The target is an HTH gntR-type domain-containing protein from Pseudomonadota.

Target sequence: MAGNRATKILSVKDQIAEQLRSDIISGEMPPQTKLNEKELAERFGLSRGPIRDVILQLTKEGLLISRNNCGASVNSVLEPKLQRLMIKLRRSIEEYAITELNGNLTEQNIAELEGILASLEDALDREDYTEVTKIDISFHQYLIYQAGGEELVNIWYPYVMRMRLNYKRITSSSECVNEHRAILEALKAQDSAAAVKAVKHNIK

Starting binder sequence: DEDDLDLLTPEERAEIEKMADEFIKKKRKGKMSLEAAMKKLKAKGFKNPRAAQRYFFLYLLRRVGFSEFLFLLR

Co-folded model of the target and the binder:
Amino acid sequence: MAGNRATKILSVKDQIAEQLRSDIISGEMPPQTKLNEKELAERFGLSRGPIRDVILQLTKEGLLISRNNCGASVNSVLEPKLQRLMIKLRRSIEEYAITELNGNLTEQNIAELEGILASLEDALDREDYTEVTKIDISFHQYLIYQAGGEELVNIWYPYVMRMRLNYKRITSSSECVNEHRAILEALKAQDSAAAVKAVKHNIK
Amino acid sequence: DEDDLDLLTPEERAEIEKMADEFIKKKRKGKMSLEAAMKKLKAKGFKNPRAAQRYFFLYLLRRVGFSEFLFLLR
């Protein structure tokens, strides 16, 4: 417990953005749900600028689509052909990351990944599926960041967000944990072929 | 725009949360309008009314998520 987030009190607009992002990627807020910029600003006692900033941010992330003069809506689900393309692209990026990391993970990297897996298991035990989605993404994001830094994350992240709009609730905690465990164990064993196979199996 | 929610005491935040939880329960049953809840919030006389309103809605949002939050605004 590094105590570093007690001093990071998010602004109201950042808290709204975080909640909105979470609800979209977890499926709680379905595709095409509309957001009224003026109403949100009025309810929170904010000018329209901060709400517009939230909308712009999530639009850049691929989660929202702006509507003229009204606000935004949750983006549509990708057609199956485009979803399959996104899966292929994400797999390619993550294969690169896995190959780059083979033999290069530190003991600290492994400890952090073990912590993420423990959190994933705990969230699944609590049936907190919004948190499960966030932790699942963070496991992959950690690997992407270690392989290519913020630049690679910025390339990878919109693919993940757009794919998440074709949401499918995870219902088997053992399968979820086992898939992520397989990736980590292959990396610990420095078995690149096994690690690539495991990550591709997880991305579907 | 980044109004400091720390203008509210812990006691004030707890009272706002209690009022918000009551609103959620009664709104789900059709027994309290948002307008009525806002009137009750104003009547409480918080020292920083704008901060209290902001906290009320932020708590609602965190409590029920965006989908139900939008419903509660009706």
């Amino acid at each position: 417990m590094a105590g570093n987030r007690a001093t990071k009190i998010l602004s109201v607009k950042d808290q709204i953005a975080e909640q909105l992002r979470s609800d979209i990627i977890s499926g709680e807020m379905p595709p095409q749900t509309k957001l009224n910029e003026k109403e949100l600003a009025e309810r929170f006692g904010l000018s329209r600028g901060p709400i517009r900033d939230v909308i712009l941010q999530l639009t850049k992330e691929g989660l929202l689509i702006s509507r003229n003069n009204c606000g935004a809506s949750v983006n549509s689900v990708l057609e199956p052909k485009l979803q399959r393309l996104m899966i292929k692209l994400r797999r390619s990026i993550e294969e690169y990351a896995i190959t780059e990391l083979n033999g290069n993970l530190t003991e600290q990297n492994i400890a952090e990944l073990e912590g993420i897996l423990a959190s994933l298991e705990d969230a699944l035990d609590r049936e907190d599926y919004t948190e499960v989605t966030k932790i699942d993404i963070s496991f992959h994001q950690y690997l992407i960041y270690q392989a290519g830094g913020e630049e690679l994350v910025n390339i990878w992240y919109p693919y993940v967000m757009r794919m998440r709009l074709n949401y499918k609730r995870i219902t088997s905690s053992s399968e979820c944990v086992n898939e992520h465990r397989a990736i980590l164990e292959a990396l610990k064993a420095q078995d690149s072929a096994a690690a690539v196979k495991a990550v591709k199996h997880n991305i579907k | 725009d980044e109004d400091d929610l720390d203008l509210l005491t812990p006691e004030e935040r707890a009272e706002i949360e209690k009022m918000a939880d009551e609103f959620i329960k009664k709104k789900r049953k059709g027994k309290m309008s948002l307008e009525a809840a806002m009137k009750k919030l104003k009547a409480k006389g918080f020292k920083n009314p704008r901060a209290a309103q902001r906290y009320f809605f932020l708590y609602l949002l965190r409590r029920v998520g965006f989908s139900e939050f939008l419903f509660l605004l009706r």

However believable, the structures and binding effects described here are computed, not measured.

Round 1. Do the binder mutations Glu35→Asp, Gln53→Arg and Phe66→Trp together reduce binding to the target?

Prediction: Yes, they reduce it, so the starting design remains the current lead. In that design, Glu35 in helix 2 has no lasting target contact, while Gln53 in helix 3 hydrogen-bonds to the target backbone at Glu42 and Arg43. Phe66 in helix 4 rests on a largely hydrophobic patch formed by target Ile16, Gln19, Leu20, Asp23, Met29 and Leu35. The variant cannot be placed reliably, and no single mutation can be blamed.

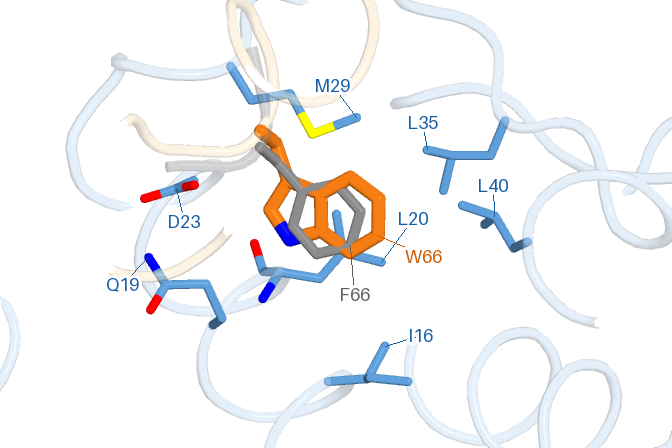
Phe66→Trp, with the old side chain gray, the new one orange, and target Ile16, Gln19, Leu20, Asp23, Met29, Leu35 and Leu40 blue. These views use one predicted model apiece and draw its polar contacts as dashes; only those that persist from model to model count as bonds in the text.

Round 2. Does binding rise after Met38→Leu, Asn48→Tyr and Phe66→Trp?

Prediction: No, it falls sharply, and the set is dropped. Neither binder Met38 in helix 2 nor Asn48 in a loop consistently touches the target, and the variant's binding position is uncertain. Both rounds so far include Trp66, but neither tests it alone.

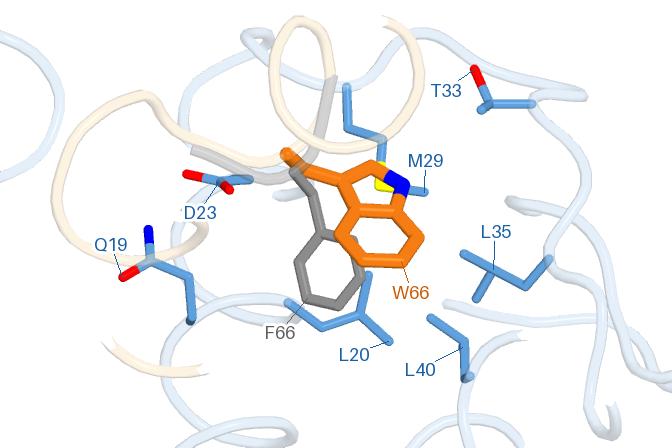
Phe66→Trp, overlaid on the earlier pose, with target Gln19, Leu20, Asp23, Met29, Thr33, Leu35 and Leu40.

Round 3. Is Glu35→Asp worth making by itself?

Prediction: Not for binding, as little change is expected, and Glu35 stays. Neither acidic side chain holds a contact with the target here. This suggests that the loss in round 1 comes from the other mutations or from the combination.

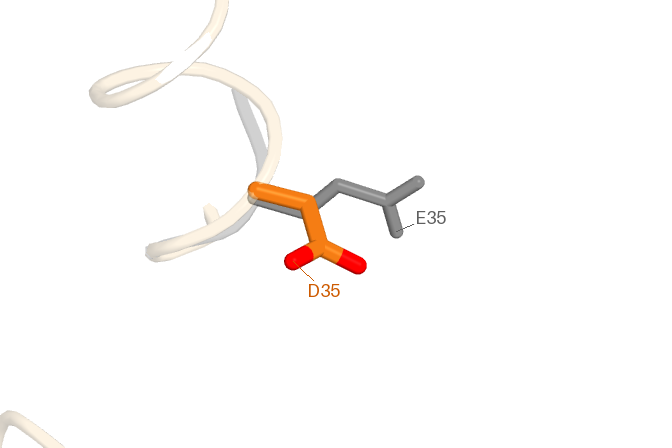
Glu35→Asp, with no target residue near enough to draw.

Round 4. Is Gln53→Glu a favorable change for binding the target?

Prediction: No, it is strongly unfavorable, and Gln53 is retained. The variant has no dependable bound arrangement. Glutamine's amide can donate hydrogen bonds to the backbone carbonyls of target Glu42 and Arg43. Glutamate has a similar shape but cannot donate them, and its charge may also repel target Glu42.

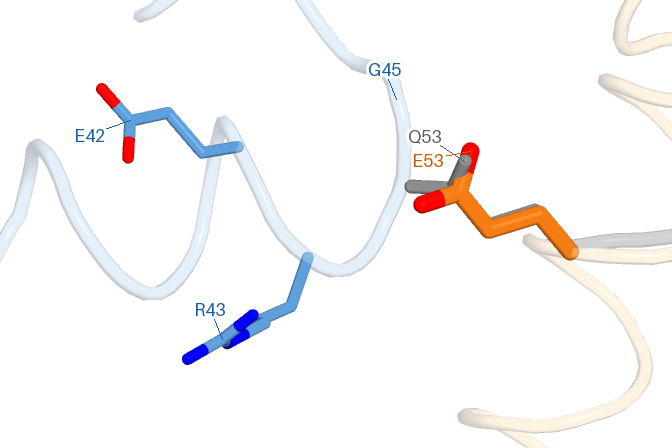
Gln53→Glu, overlaid on the earlier pose, with target Glu42, Arg43 and Gly45.

Round 5. Do Leu5→Asp, Leu61→Ala and Leu70→Asp undermine what the current lead does well?

Prediction: Yes, severely, and all three leucines stay. Binder Leu5, in the opening loop, lies against target Val12, and Leu61 in helix 3 meets target Ile16 and Gln19. Leu70 in helix 4 grazes target Met29, Thr33, Lys34 and Leu35. The variant finds no clear placement, plausibly because so much hydrophobic surface disappears at once.

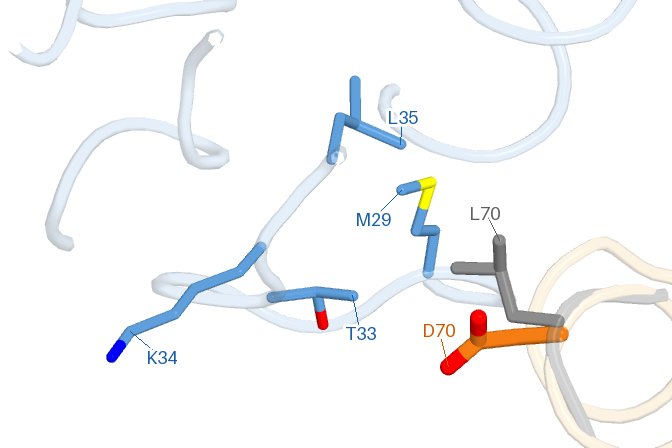
Leu70→Asp, overlaid on the earlier pose, with target Met29, Thr33, Lys34 and Leu35.

Round 6. Does Lys25→Glu reduce binding to the target?

Prediction: No, binding holds, and the current lead is unchanged. This position in binder helix 1 has no persistent target partner with either residue, which probably explains why reversing its charge matters so little.

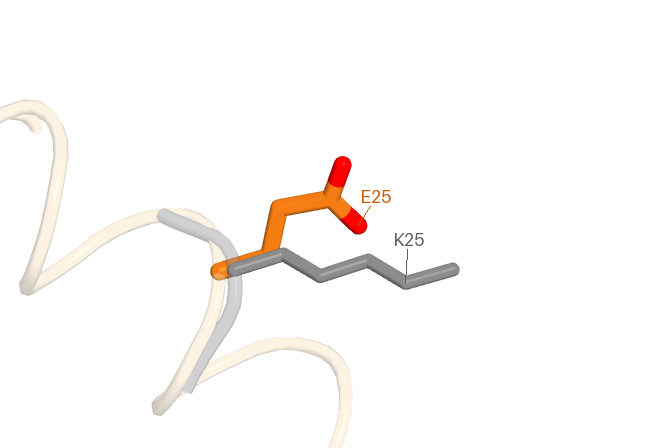
Lys25→Glu, with no target residue close enough to show.

Round 7. Can you determine whether binding rises after Leu34→Ile, Phe66→Trp and Phe71→Trp?

Prediction: It rises, and this variant becomes the current lead. In helix 2, Ile34 leans on target Arg43 as leucine did, while position 71 in helix 4 still has no regular target contact. Trp66 keeps phenylalanine's contacts, including the hydrogen bond from its backbone to target Asp23, and also reaches target Leu40. Elsewhere, binder Glu2 picks up target Leu46 and Pro50, binder Asp3 meets target Ser11, and binder Leu58 leaves target Phe44.

The larger ring may cover the patch better. However, Trp66 also appears in two losing sets, so the credit belongs to the combination.

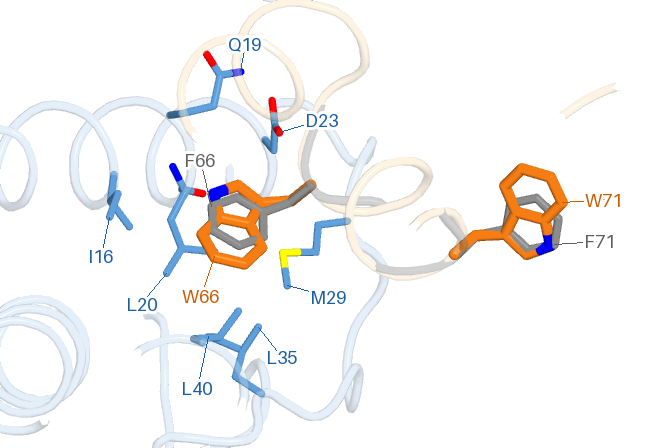
Phe66→Trp and Phe71→Trp, with target Ile16, Gln19, Leu20, Asp23, Met29, Leu35 and Leu40.

Round 8. Is it worth adding Glu35→His, Gln53→Arg and Arg62→Val?

Prediction: Probably not, since binding is expected to fall steeply, and none is kept. In the current lead, Glu35 now forms a salt bridge with target Arg43, which histidine loses. Val62 in helix 3 gives up arginine's hydrogen bond to target Gln15 and only brushes target Gln19. Arg53 preserves the bonds to the target backbone, but binder Glu2 loses target Leu46 and Pro50. The lost polar contacts may contribute, though their effects cannot be separated.

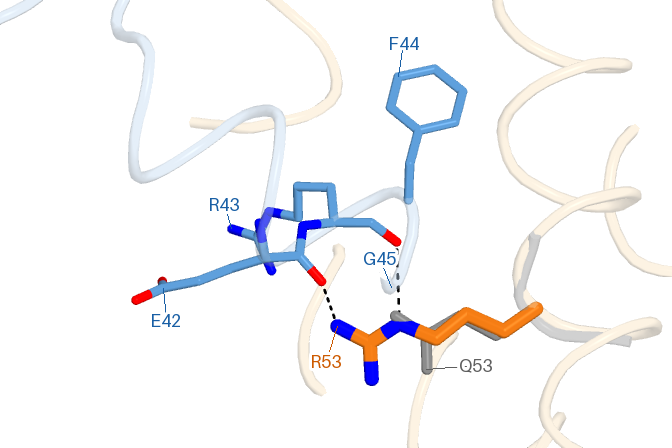
Gln53→Arg, with target Glu42, Arg43, Phe44 and Gly45.

Round 9. Would you call Trp66→Arg favorable for binding?

Prediction: No, it is highly unfavorable, so Trp66 stays. Tryptophan covers target Leu20, Met29, Leu35, Leu40 and their neighbors, whereas the arginine variant yields no trustworthy complex. A charged group probably suits this greasy surface poorly, even with target Asp23 nearby.

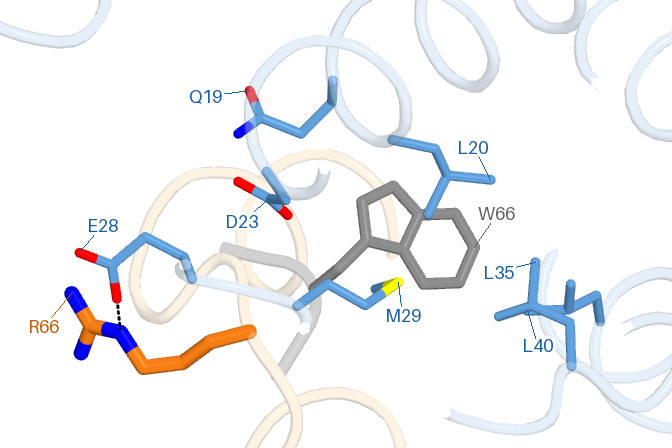
Trp66→Arg, with target Gln19, Leu20, Asp23, Glu28, Met29, Leu35 and Leu40.

Round 10. Does Leu61→Arg undermine the current lead's hold on the target?

Prediction: Yes, badly, and it is discarded. Leucine sits against target Ile16 and Gln19, but with arginine the binder's placement becomes uncertain. The likely cost is fitting a long, charged side chain where a compact, nonpolar one sat.

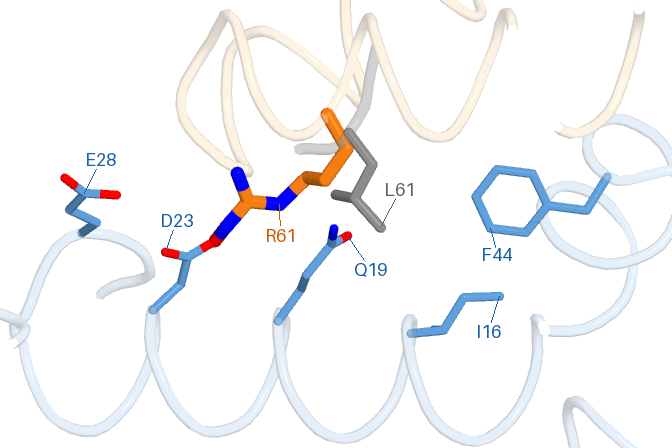
Leu61→Arg, with target Ile16, Gln19, Asp23, Glu28 and Phe44.

Round 11. Does Arg62→Asn weaken binding?

Prediction: No, binding stays about level, and the current lead keeps Arg62. Asparagine loses the hydrogen bond to target Gln15 and only skims that residue and target Gln19. The bond therefore seems dispensable, and its loss alone is unlikely to explain round 8.

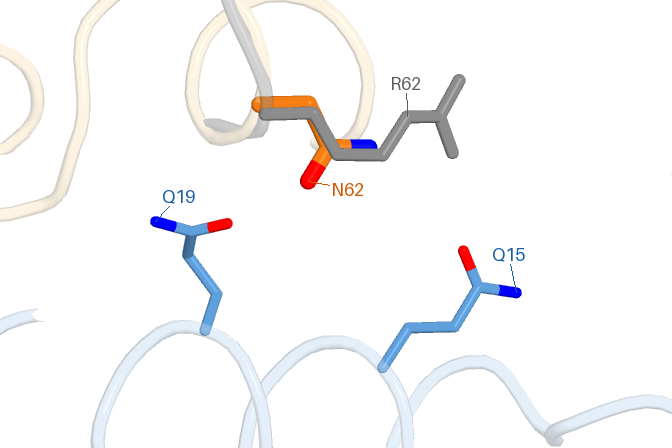
Arg62→Asn, with target Gln15 and Gln19.

Round 12. Does binding rise after Leu61→Lys?

Prediction: No, it drops a long way, and Leu61 remains. As with arginine, no reliable complex emerges. Lysine is slimmer, but its flexible, charged chain apparently cannot replace leucine's packing against target Ile16 and Gln19 either.

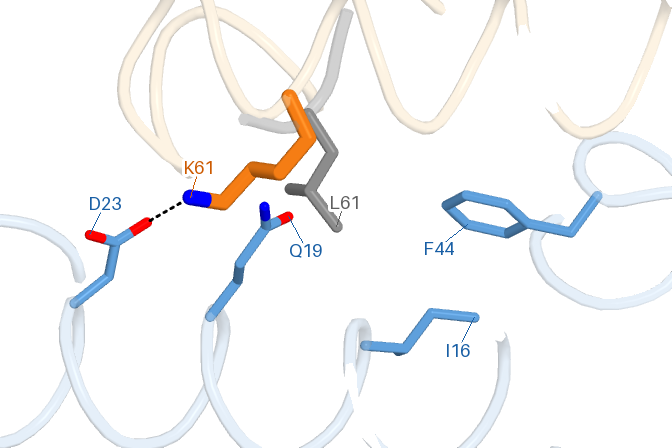
Leu61→Lys, with target Ile16, Gln19, Asp23 and Phe44.

Round 13. Would Leu70→Glu be worthwhile?

Prediction: Probably not, as a large loss of binding is expected, and it is left out. Glutamate trades leucine's contact with target Leu35 for a salt bridge with target Arg43, and the binder shifts. Binder Arg62 gains target Gln19, but Ile34 loses target Arg43, Glu2 loses target Leu46, and Asp3 loses a hydrogen bond to the backbone of target Val12. The new salt bridge apparently cannot repay that disruption.

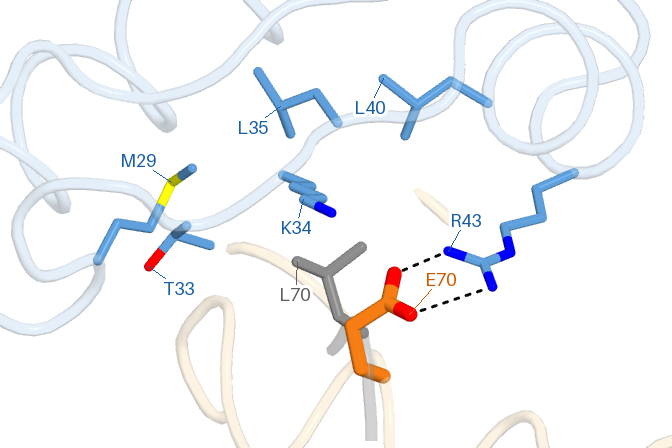
Leu70→Glu, with target Met29, Thr33, Lys34, Leu35, Leu40 and Arg43.

Round 14. Is Leu61→Tyr a favorable mutation?

Prediction: No, it is very unfavorable and is not adopted. The variant has no convincing position on the target. Tyrosine is uncharged, so the site beside target Ile16 and Gln19 seems sensitive to more than charge, perhaps to the ring's bulk or its hydroxyl.

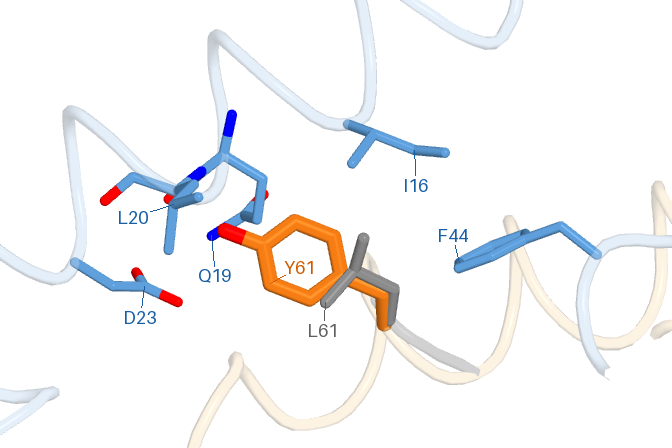
Leu61→Tyr, overlaid on the earlier pose, with target Ile16, Gln19, Leu20, Asp23 and Phe44.

Round 15. Does Phe57→Met undermine what the current lead already achieves?

Prediction: No, it builds on it, and Met57 is carried forward. This helix 3 position touches target Arg43 and Phe44 both before and after. Binder Gln53 now also meets target Phe44, and binder Leu58 gains target Val12 and Phe44, although the binder's Glu2 and Asp3 lose some contacts. Flexible methionine may let the helix settle more snugly than a rigid ring allows.

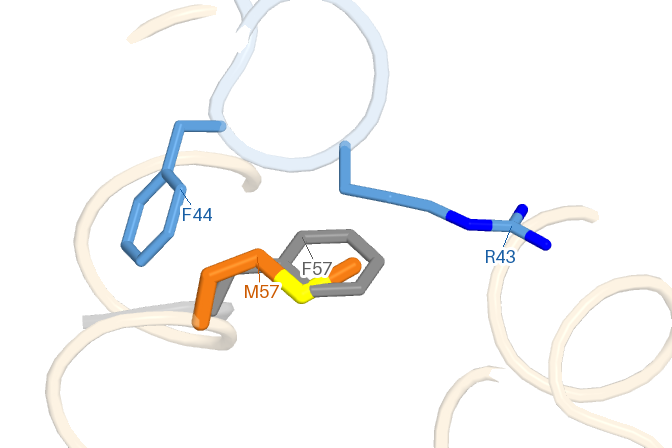
Phe57→Met, with target Arg43 and Phe44.

Round 16. Does Leu70→Ala reduce binding to the target?

Prediction: No, it increases it, and Ala70 joins the current lead. Alanine gives up the contact with target Leu35, while the backbone of nearby binder Ser67 gains a hydrogen bond to target Glu28. Binder Leu58 swaps target Val12 for Ile16, and Trp66 loses target Ile16 and Gln19. A smaller side chain may give helix 4 room to reseat, so the benefit looks indirect.

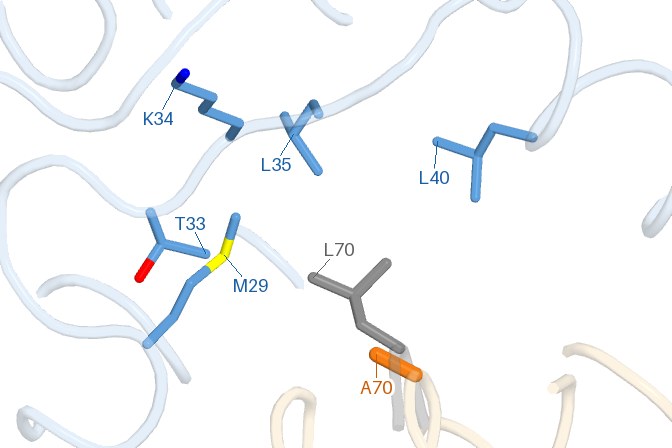
Leu70→Ala, with target Met29, Thr33, Lys34, Leu35 and Leu40.

Round 17. Can you tell whether binding rises after Leu61→Val?

Prediction: It falls heavily, and leucine is kept. Valine still touches target Gln19, but the surrounding contacts revert. Binder Ser67 loses its bond to target Glu28, Leu58 returns from target Ile16 to Val12, and Trp66 regains target Ile16 and Gln19. Valine's shorter, beta-branched shape may fit this helix position less well, though the contacts do not fully explain so large a loss.

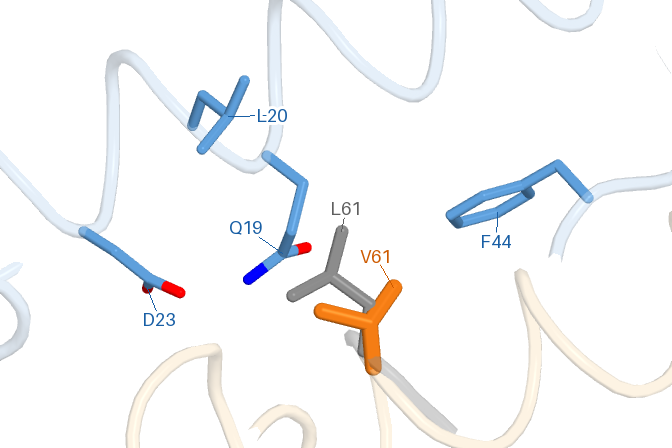
Leu61→Val, with target Gln19, Leu20, Asp23 and Phe44.

Round 18. Are Leu5→Val, Asp6→Lys and Glu35→Gln worth making together?

Prediction: Probably not, because weaker binding is expected, and the current lead stands. In the binder's opening loop, Val5 loses target Val12 and Lys6 loses a faint contact with target Ile9. Neutral Gln35 cannot keep the salt bridge with target Arg43, and binder Leu58 parts from target Ile16. Any of these losses could contribute.

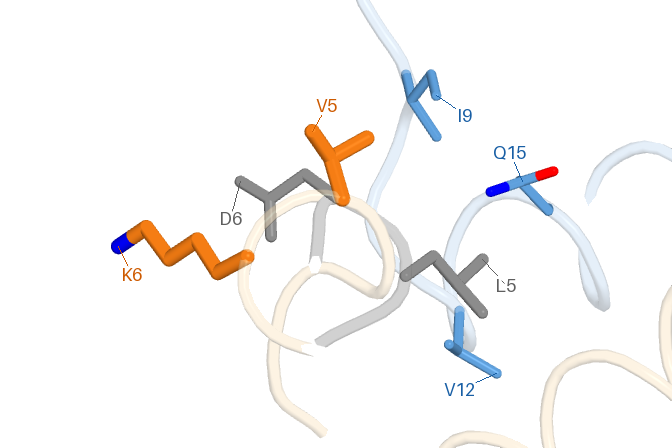
Leu5→Val and Asp6→Lys, with target Ile9, Val12 and Gln15.

The best design overall comes from round 16 and carries Leu34→Ile, Phe57→Met, Phe66→Trp, Leu70→Ala and Phe71→Trp. It is predicted to bind far better than the starting design, and its interface is modeled with confidence.

Final binder sequence: DEDDLDLLTPEERAEIEKMADEFIKKKRKGKMSIEAAMKKLKAKGFKNPRAAQRYFMLYLLRRVGWSEFAWLLR

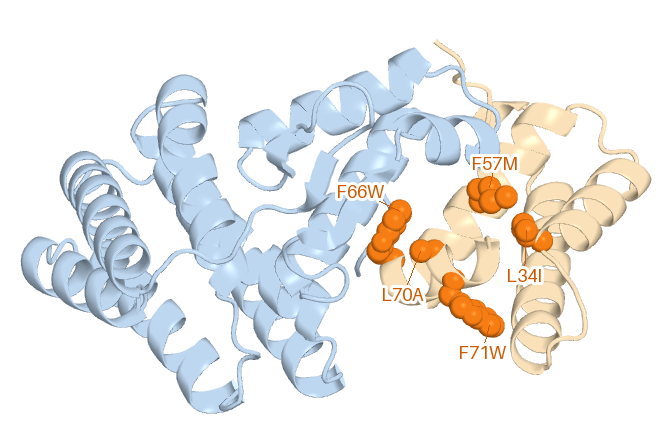
The whole final complex, with the target pale blue, the binder pale orange, and side chains that differ from the start as orange spheres.

The predictions favor a binder whose helices 3 and 4 carry the interface with well-fitted, mostly nonpolar side chains. They favor an aromatic ring at position 66 over target Leu20, Met29 and Leu35, with tryptophan succeeding alongside Ile34 and Trp71. They also favor leucine at 61 beside target Gln19, methionine at 57 against target Arg43 and Phe44, a small residue at 70, and glutamine at 53 to bond with the target backbone. Binder Leu5 and Glu35 look worth keeping for target Val12 and Arg43, though that evidence comes from combined mutations.

Binder positions 25 and 62 appear more forgiving, tolerating glutamate and asparagine respectively. The predictions argue against glutamate at 53 or 70, arginine at 66, and every replacement tried for Leu61, whether charged, larger or smaller.